The target is the S24 family peptidase from Klebsiella pneumoniae.

Target sequence: MRDDGQLPRAAQVKSQDTDAFRIDVLDLVVSAGPGIVNQEFVEILHSVEYAPAEARHMFDGRKAENIRIINVRGDSMSGTIEPGDLLFVDISVKSFDGDGIYAFLYDDTAHVKRLQKMKDKLLVISDNKSYAAWDPIEKDEMNRVFVFGKVIGSMPQTYRKHG

Starting nanobody, numbered sequentially rather than by an antibody scheme: QVQLQESGGGLEQPGGSLRLSCATSGVDFGNAHMGWYRQAPGKQRELVATFPTNGYTDYADFVEGRFTISRDNAKNTVYLQMNGLRPEDTAVYYCHANVLIIELGRTEDYWGQGTQVTVSS

Predicted starting complex, target first:
């Protein structure tokens, strides 16, 4: 008889709820450099599932439907986000809502950068200080900017084979 | 499918007013930069006003405070209030949407069919 650290089979009425934290990985790349046009990417590549307790901790109670995983290329955010990391993005954030790291389009190219509010303009900052900051995005340039979402976390991708 | 339908054009006297409407379907304003463009005979289409997703509206220099773009989310409608009309405002006015496709990480442009504004000289 297996031991019962688990819910009874009657809680299987809720088994569909336990598979609820599924996050889509988009066929989308953002650049920590000059930007990337994602014209060749079309749809969801796959999804990643997290245990509900782990997801609650990792994502501060955000709904799975509001989170996407995307890839980053380039090193302008190195020290914070490394090339090849997976980015967890809250796509319910559709505009600047406070200092932080954002995935956004600027003139149809995709970027990941730190944004900071300075009066009525946005500073666009590379965490790798070998890169110059952009000229700030002015209030009258907002039609050139689409906030794709706010980066809530990142995950290094490192695999070591031991067998 | 995104669709944009303008209305409200017509003939006006100099100094008069018109309000253009752009009824939208299939547009999520949280993912779209909306705008008005115009095209006079023999000229290229030119920007009049923008209403980006974050609400920071902007206007072409020639508007000079006479026009106001606005958005009614409940009615899925974008407006252009045109005051102080001048003969040089005579043109076909087009509603425009630049829509973010989140799953593709890119945008698409959509245009209405246009509404004629004529200001007598």
């Amino acid at each position: 008889m297996r031991d019962d650290g688990q819910l009874p089979r009657a809680a299987q009425v809720k088994s569909q709820d336990t598979d609820a934290f599924r996050i889509d990985v988009l066929d989308l790349v953002v650049s920590a450099g000059p930007g990337i046009v994602n014209q060749e990417f079309v749809e969801i590549l796959h999804s990643v599932e997290y245990a509900p307790a782990e997801a609650r901790h990792m994502f501060d109670g955000r709904k799975a439907e509001n989170i996407r995983i995307i890839n980053v290329r380039g090193d302008s955010m190195s020290g914070t986000i490394e090339p090849g990391d997976l980015l967890f993005v809250d796509i319910s954030v559709k505009s600047f809502d406070g200092d932080g790291i954002y995935a956004f389009l600027y003139d149809d190219t995709a970027h990941v950068k730190r944004l900071q509010k300075m009066k009525d303009k946005l500073l666009v900052i590379s965490d790798n200080k070998s890169y110059a900051a952009w000229d700030p995005i002015e209030k009258d340039e907002m039609n050139r900017v689409f906030v794709f979402g706010k980066v809530i976390g990142s995950m290094p991708q490192t695999y070591r084979k031991h067998g | 499918q995104v669709q944009l339908q303008e209305s409200g054009g017509g003939l006006e006297q100099p100094g008069g007013s018109l309000r253009l409407s752009c009824a939208t379907s299939g547009v999520d304003f949280g993912n779209a930069h909306m705008g008005w463009y115009r095209q006079a005979p023999g000229k290229q289409r030119e920007l009049v006003a923008t209403f980006p997703t974050n609400g920071y509206t902007d206007y072409a220099d020639f508007v000079e405070g006479r026009f106001t773009i606005s958005r009614d989310n409940a009615k899925n409608t974008v407006y252009l209030q045109m005051n102080g009309l001048r003969p040089e405002d005579t043109a076909v006015y087009y509603c425009h949407a630049n829509v973010l496709i989140i799953e593709l990480g890119r945008t698409e442009d959509y245009w209405g069919q246009g509404t004629q504004v004529t200001v007598s000289s």

All structures and effects on binding described here were computed, and none has been tested by experiment.

Trial 1 introduced L100I and I102A into CDR3, where Leu100 lay against the target's Leu105 and Phe146, and Ile102 against its Phe148. Predicted binding deteriorated sharply. The variant could not be placed reliably on the target, so its contacts were unknown. Branching nearer the backbone at 100 and a shorter side chain at 102 may both have loosened the fit on this hydrophobic strand surface.

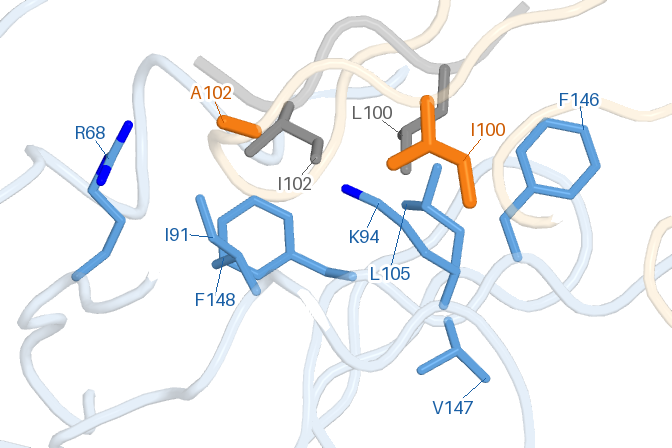
L100I and I102A near the target's Leu105, Phe146 and Phe148, with old side chains gray, new ones orange and target residues blue. Here and below, any dashes link polar atoms that lie close in one sampled model; the text counts only contacts that most of the models share.

Trial 2 combined A32M in CDR1 with L100M and L104V in CDR3. Ala32 grazed the target's Phe146, Leu100 touched its Leu105 and Phe146, and Leu104 rested on its Val42. The changes greatly decreased the predicted affinity, and no dependable pose emerged. All three replacements were nonpolar, which suggested that shape mattered as well as hydrophobicity.

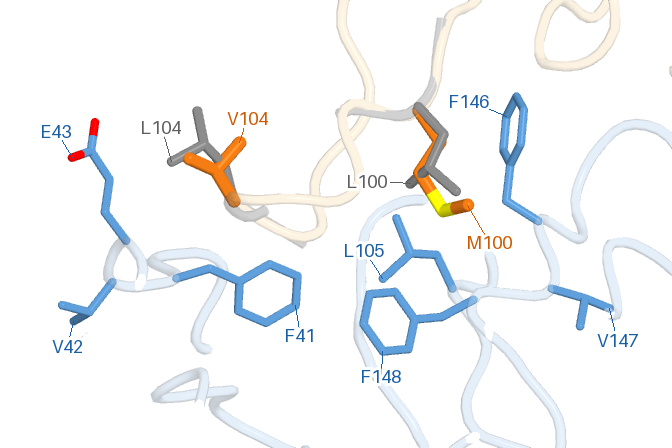
L100M and L104V near the target's Val42, Leu105 and Phe146.

Trial 3 paired H33V with L104W. His33, in CDR1, hydrogen-bonded to the backbone of the target's Asn143 and Val145 and leaned on Asn143 and Phe146, while Leu104 covered the target's Val42. The pair strongly disfavored binding in the model, leaving the pose uncertain. A valine side chain cannot form hydrogen bonds, and tryptophan may have been too bulky, but the two effects could not be separated.

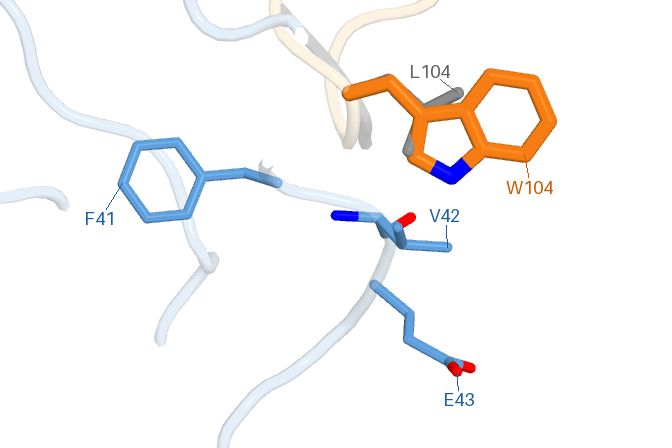
L104W beside the target's Phe41, Val42 and Glu43, with the variant overlaid on the parent's pose.

Trial 4 made L100Y and L104I, changing the leucines that met the target's Leu105 and Phe146 and its Val42, respectively. Bearing these substitutions, the binder was predicted to bind less strongly. No convincing complex was obtained, although a rigid ring with a hydroxyl could have been awkward where leucine had fitted.

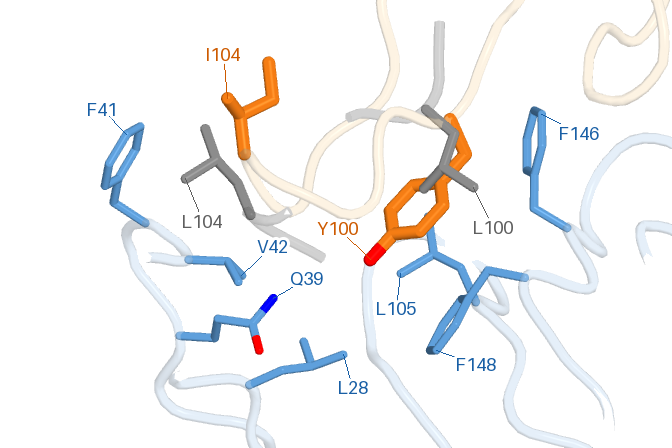
L100Y and L104I near the target's Val42, Leu105 and Phe146.

Trial 5 tested H33N with L104I, replacing the histidine bonded to the target's backbone and the leucine on its Val42. All told, the variant was expected to bind more weakly, and its placement was unresolved. Asparagine can form hydrogen bonds, but it may have lacked histidine's reach and its ring for contact with the target's Phe146.

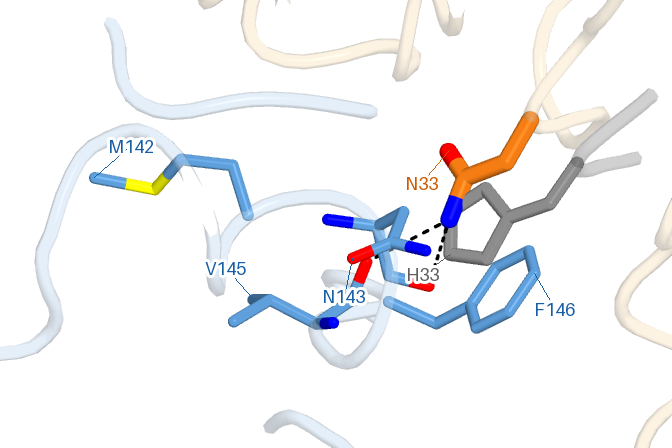
H33N near the target's Asn143, Val145 and Phe146.

Trial 6 joined H33N to G105F in CDR3. His33 held the target's backbone at Asn143 and Val145, while the binder's Gly105 only brushed the target's Leu28, Leu105 and Phe148. Under these mutations, predicted affinity went down. Without a trustworthy pose, and with His33 also gone, the result said little about phenylalanine itself.

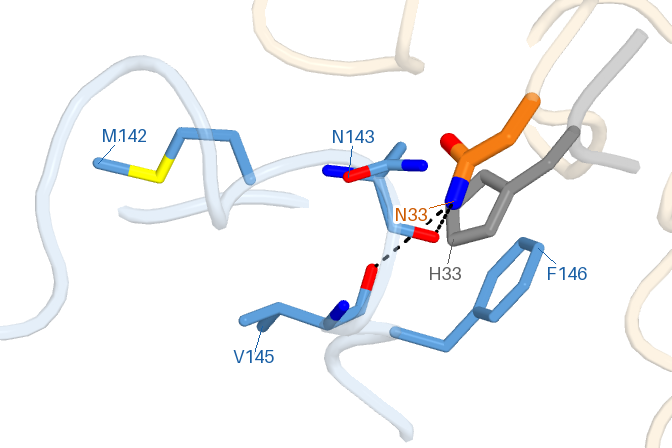
H33N beside the target's Met142, Asn143, Val145 and Phe146.

Trial 7 brought together A32L and L100V. Ala32 sat at the edge of the target's Phe146, and Leu100 spanned that ring and the target's Leu105. Modeled binding deteriorated greatly, with no credible pose. Leucine may have crowded position 32, or valine may have fallen short at 100. Every variant lacking Leu100 had lost ground, though each carried other mutations.

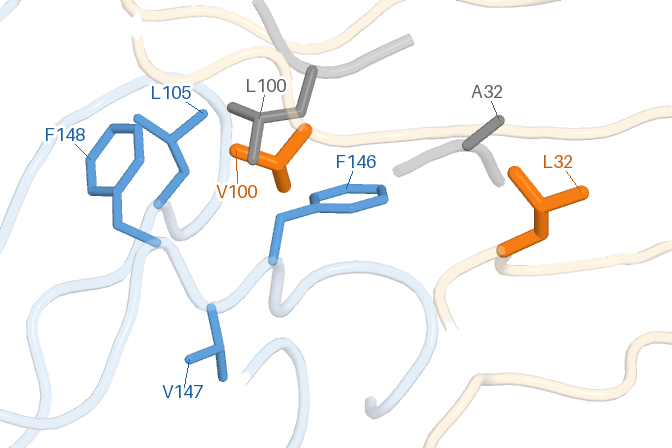
A32L and L100V near the target's Leu105, Phe146 and Phe148.

Trial 8 combined D58L in CDR2 with L100K and L104F. Asp58 touched the target's like-charged Asp140, and the two leucines covered the target's Leu105, Phe146 and Val42. The changes decreased the computed affinity by a wide margin, and the binder had no well-defined position. Any relief of charge repulsion was perhaps outweighed by putting lysine on a hydrophobic patch.

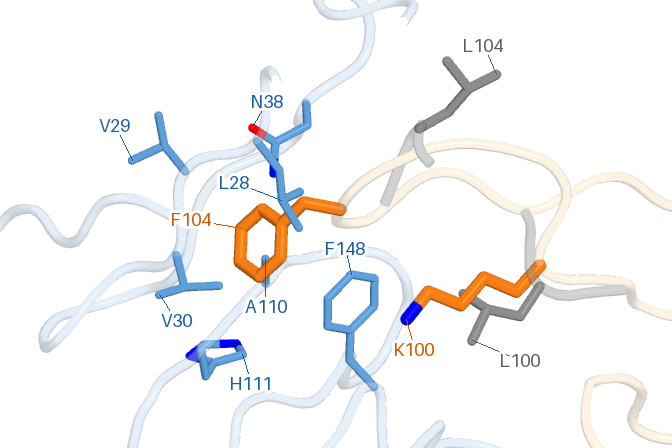
L100K and L104F, overlaid on the parent's pose, with the target's Leu28, Val30, Ala110 and Phe148.

Trial 9 introduced D28Q in CDR1 and P52L in CDR2. Asp28 had no lasting contact with the target, whereas Pro52 lay against its helical Met142 and Asn143. The pair favored binding in the model and was carried into the parent sequence. Leu52 kept both neighbors, Gln28 made no stable contact, and the binder's Asn54 lost touch with Met142. Leucine may have suited the methionine better, but the contacts did not explain the gain.

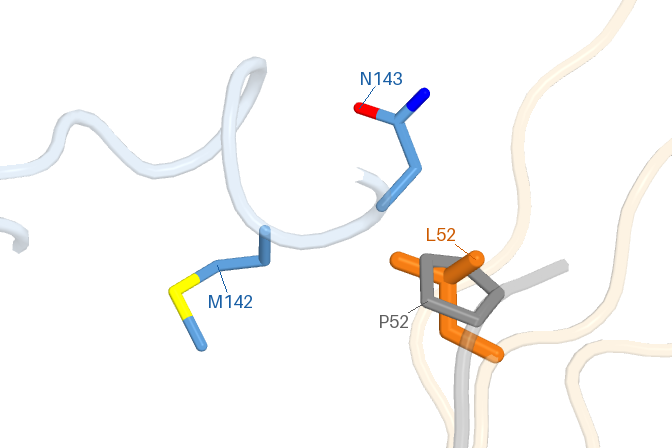
P52L against the target's Met142 and Asn143.

Trial 10 made T53V in CDR2 and D109E in CDR3. Thr53 rested on the target's Phe146, and Asp109 had no consistent partner on the target. With these substitutions, the binder was predicted to bind more strongly, and both joined the parent sequence. Val53 retained Phe146 and also reached the target's Lys94, while Glu109 stayed unengaged. Exchanging a hydroxyl for a methyl plausibly suited the aromatic ring and lysine's hydrocarbon stem, although T53V was not tested alone.

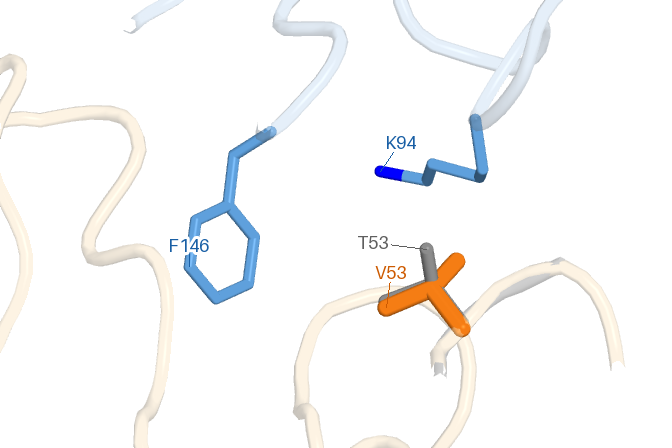
T53V with the target's Lys94 and Phe146.

Trial 11 paired N31W in CDR1 with N98S in CDR3. Asn31 hydrogen-bonded to the target's Lys94, and Asn98 touched its Phe146. Overall, the variant was predicted to bind more weakly. Trp31 lay against Lys94 without the hydrogen bond, and Ser98 still met Phe146. The lost bond or the smaller side chain at 98 could have been responsible.

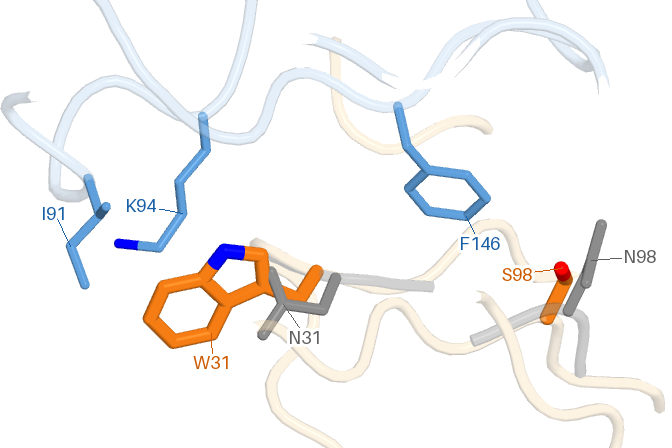
N31W and N98S near the target's Ile91, Lys94 and Phe146.

Trial 12 combined L52W, L104F and G105E. Leu52 sat on the target's Met142 and Asn143, Leu104 now met its Phe41, and Gly105 skimmed its Leu28, Val42 and Leu105. Under these mutations, expected affinity fell steeply. No reliable pose was found. The larger rings may not have fitted, and glutamate would have brought a charge toward nonpolar side chains.

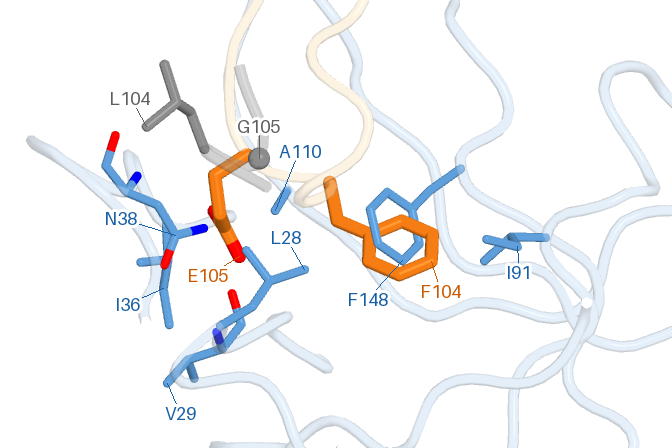
L104F and G105E, overlaid on the parent's pose, with the target's Leu28, Ile36, Ala110 and Phe148.

Trial 13 introduced A32P, Y56S and G105M. Ala32 grazed the target's Phe146, Tyr56 in CDR2 leaned on its Lys139, and Gly105 made only glancing contact with its Leu28, Val42 and Leu105. Predicted binding improved, and all three entered the parent sequence. The binder's Met105 nestled against the target's Leu28, Val42, Leu105 and Phe148, Pro32 met the target's Lys94, and Ser56 made no lasting contact.

The binder also shifted. Leu52 traded the target's Asn143 for Lys139, and Asn31 lost its bond to Lys94. Val53 left Lys94, gained Met142 and formed a backbone-to-backbone hydrogen bond with the target's Phe96. A flexible nonpolar side chain filling the space left by glycine was an attractive explanation, but the other mutations and the new pose may have shared the credit.

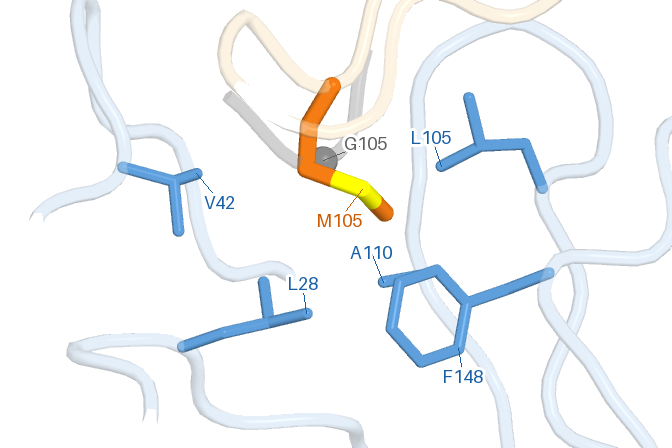
G105M among the target's Leu28, Val42, Leu105, Ala110 and Phe148.

Trial 14 tested V53A with I102L. Val53 bonded through its backbone to the target's Phe96 and touched Met142 and Val145, while Ile102 lay on the target's Phe148. The changes greatly decreased the predicted affinity. Ala53 lost those contacts and only brushed the target's Ser95, whereas Leu102 kept Phe148 and added Val42. This pointed to the smaller side chain at 53 as the likelier cause.

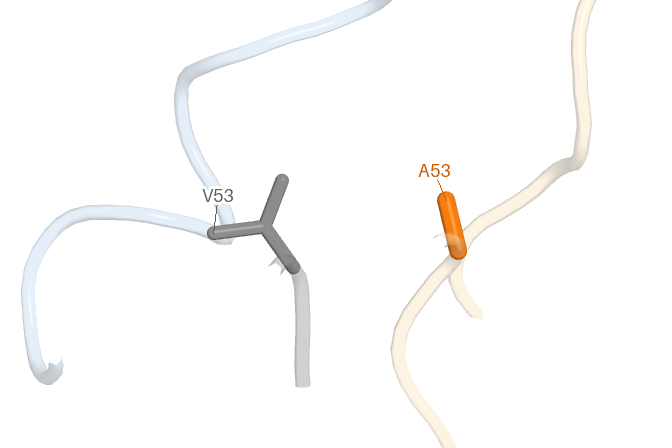
V53A, with the old binder overlaid on the new pose and no target residue close enough to draw.

Trial 15 restored two starting residues through P32A and V53T. Pro32 touched the target's Lys94, and Val53 engaged its Phe96, Met142 and Val145. The reversions disfavored binding in the model. Ala32 and Thr53 returned to the target's Phe146, Ala32 only lightly, and the pose shifted. Leu52 went from Lys139 back to Asn143, and the binder's Thr107 gained hydrogen bonds to the target's Asp108. However, Asn54 left the target's Met142, and the binder's Glu103 lost its backbone bond to Val42. Pro32, Val53 or both probably helped hold the more favorable pose.

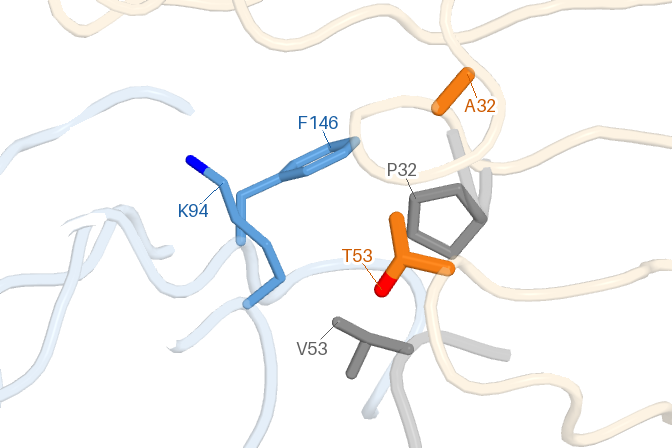
P32A and V53T near the target's Lys94 and Phe146, with the old binder overlaid on the new pose.

The best design came from trial 13 and carried D28Q, A32P, P52L, T53V, Y56S, G105M and D109E. Its interface was modeled with confidence, and it was predicted to bind far better than the starting nanobody.

Final sequence: QVQLQESGGGLEQPGGSLRLSCATSGVQFGNPHMGWYRQAPGKQRELVATFLVNGSTDYADFVEGRFTISRDNAKNTVYLQMNGLRPEDTAVYYCHANVLIIELMRTEEYWGQGTQVTVSS

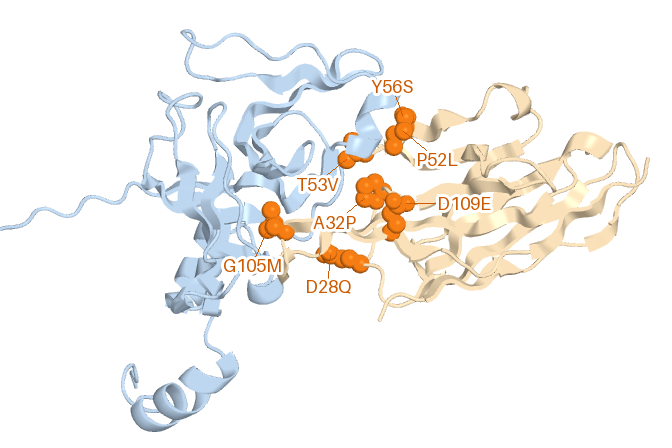
The final complex, with the target pale blue, the binder pale orange and side chains that differ from the start shown as orange spheres.

The predictions favored a binder that covered the target's hydrophobic Leu28, Phe41, Val42, Leu105, Phe146 and Phe148 with well-fitted aliphatic side chains: Leu100, Ile102, Leu104 and Met105 in CDR3. In CDR2, they favored the medium-sized, nonpolar Leu52 and Val53 against the target's Met142, with Pro32 of CDR1 beside its Lys94. Hydrogen bonds to the target's backbone completed the interface, from His33 to Val145, Gln28 to Ile91, and the main chains of Val53 and Glu103 to Phe96 and Val42, respectively.

The changes to avoid, according to the models, were replacing His33 or Leu100, putting a smaller or polar residue at 53, adding aromatic bulk at 52 or 104, and placing charge at binder positions 100 or 105. Because every trial changed several residues, these preferences were inferred from combinations.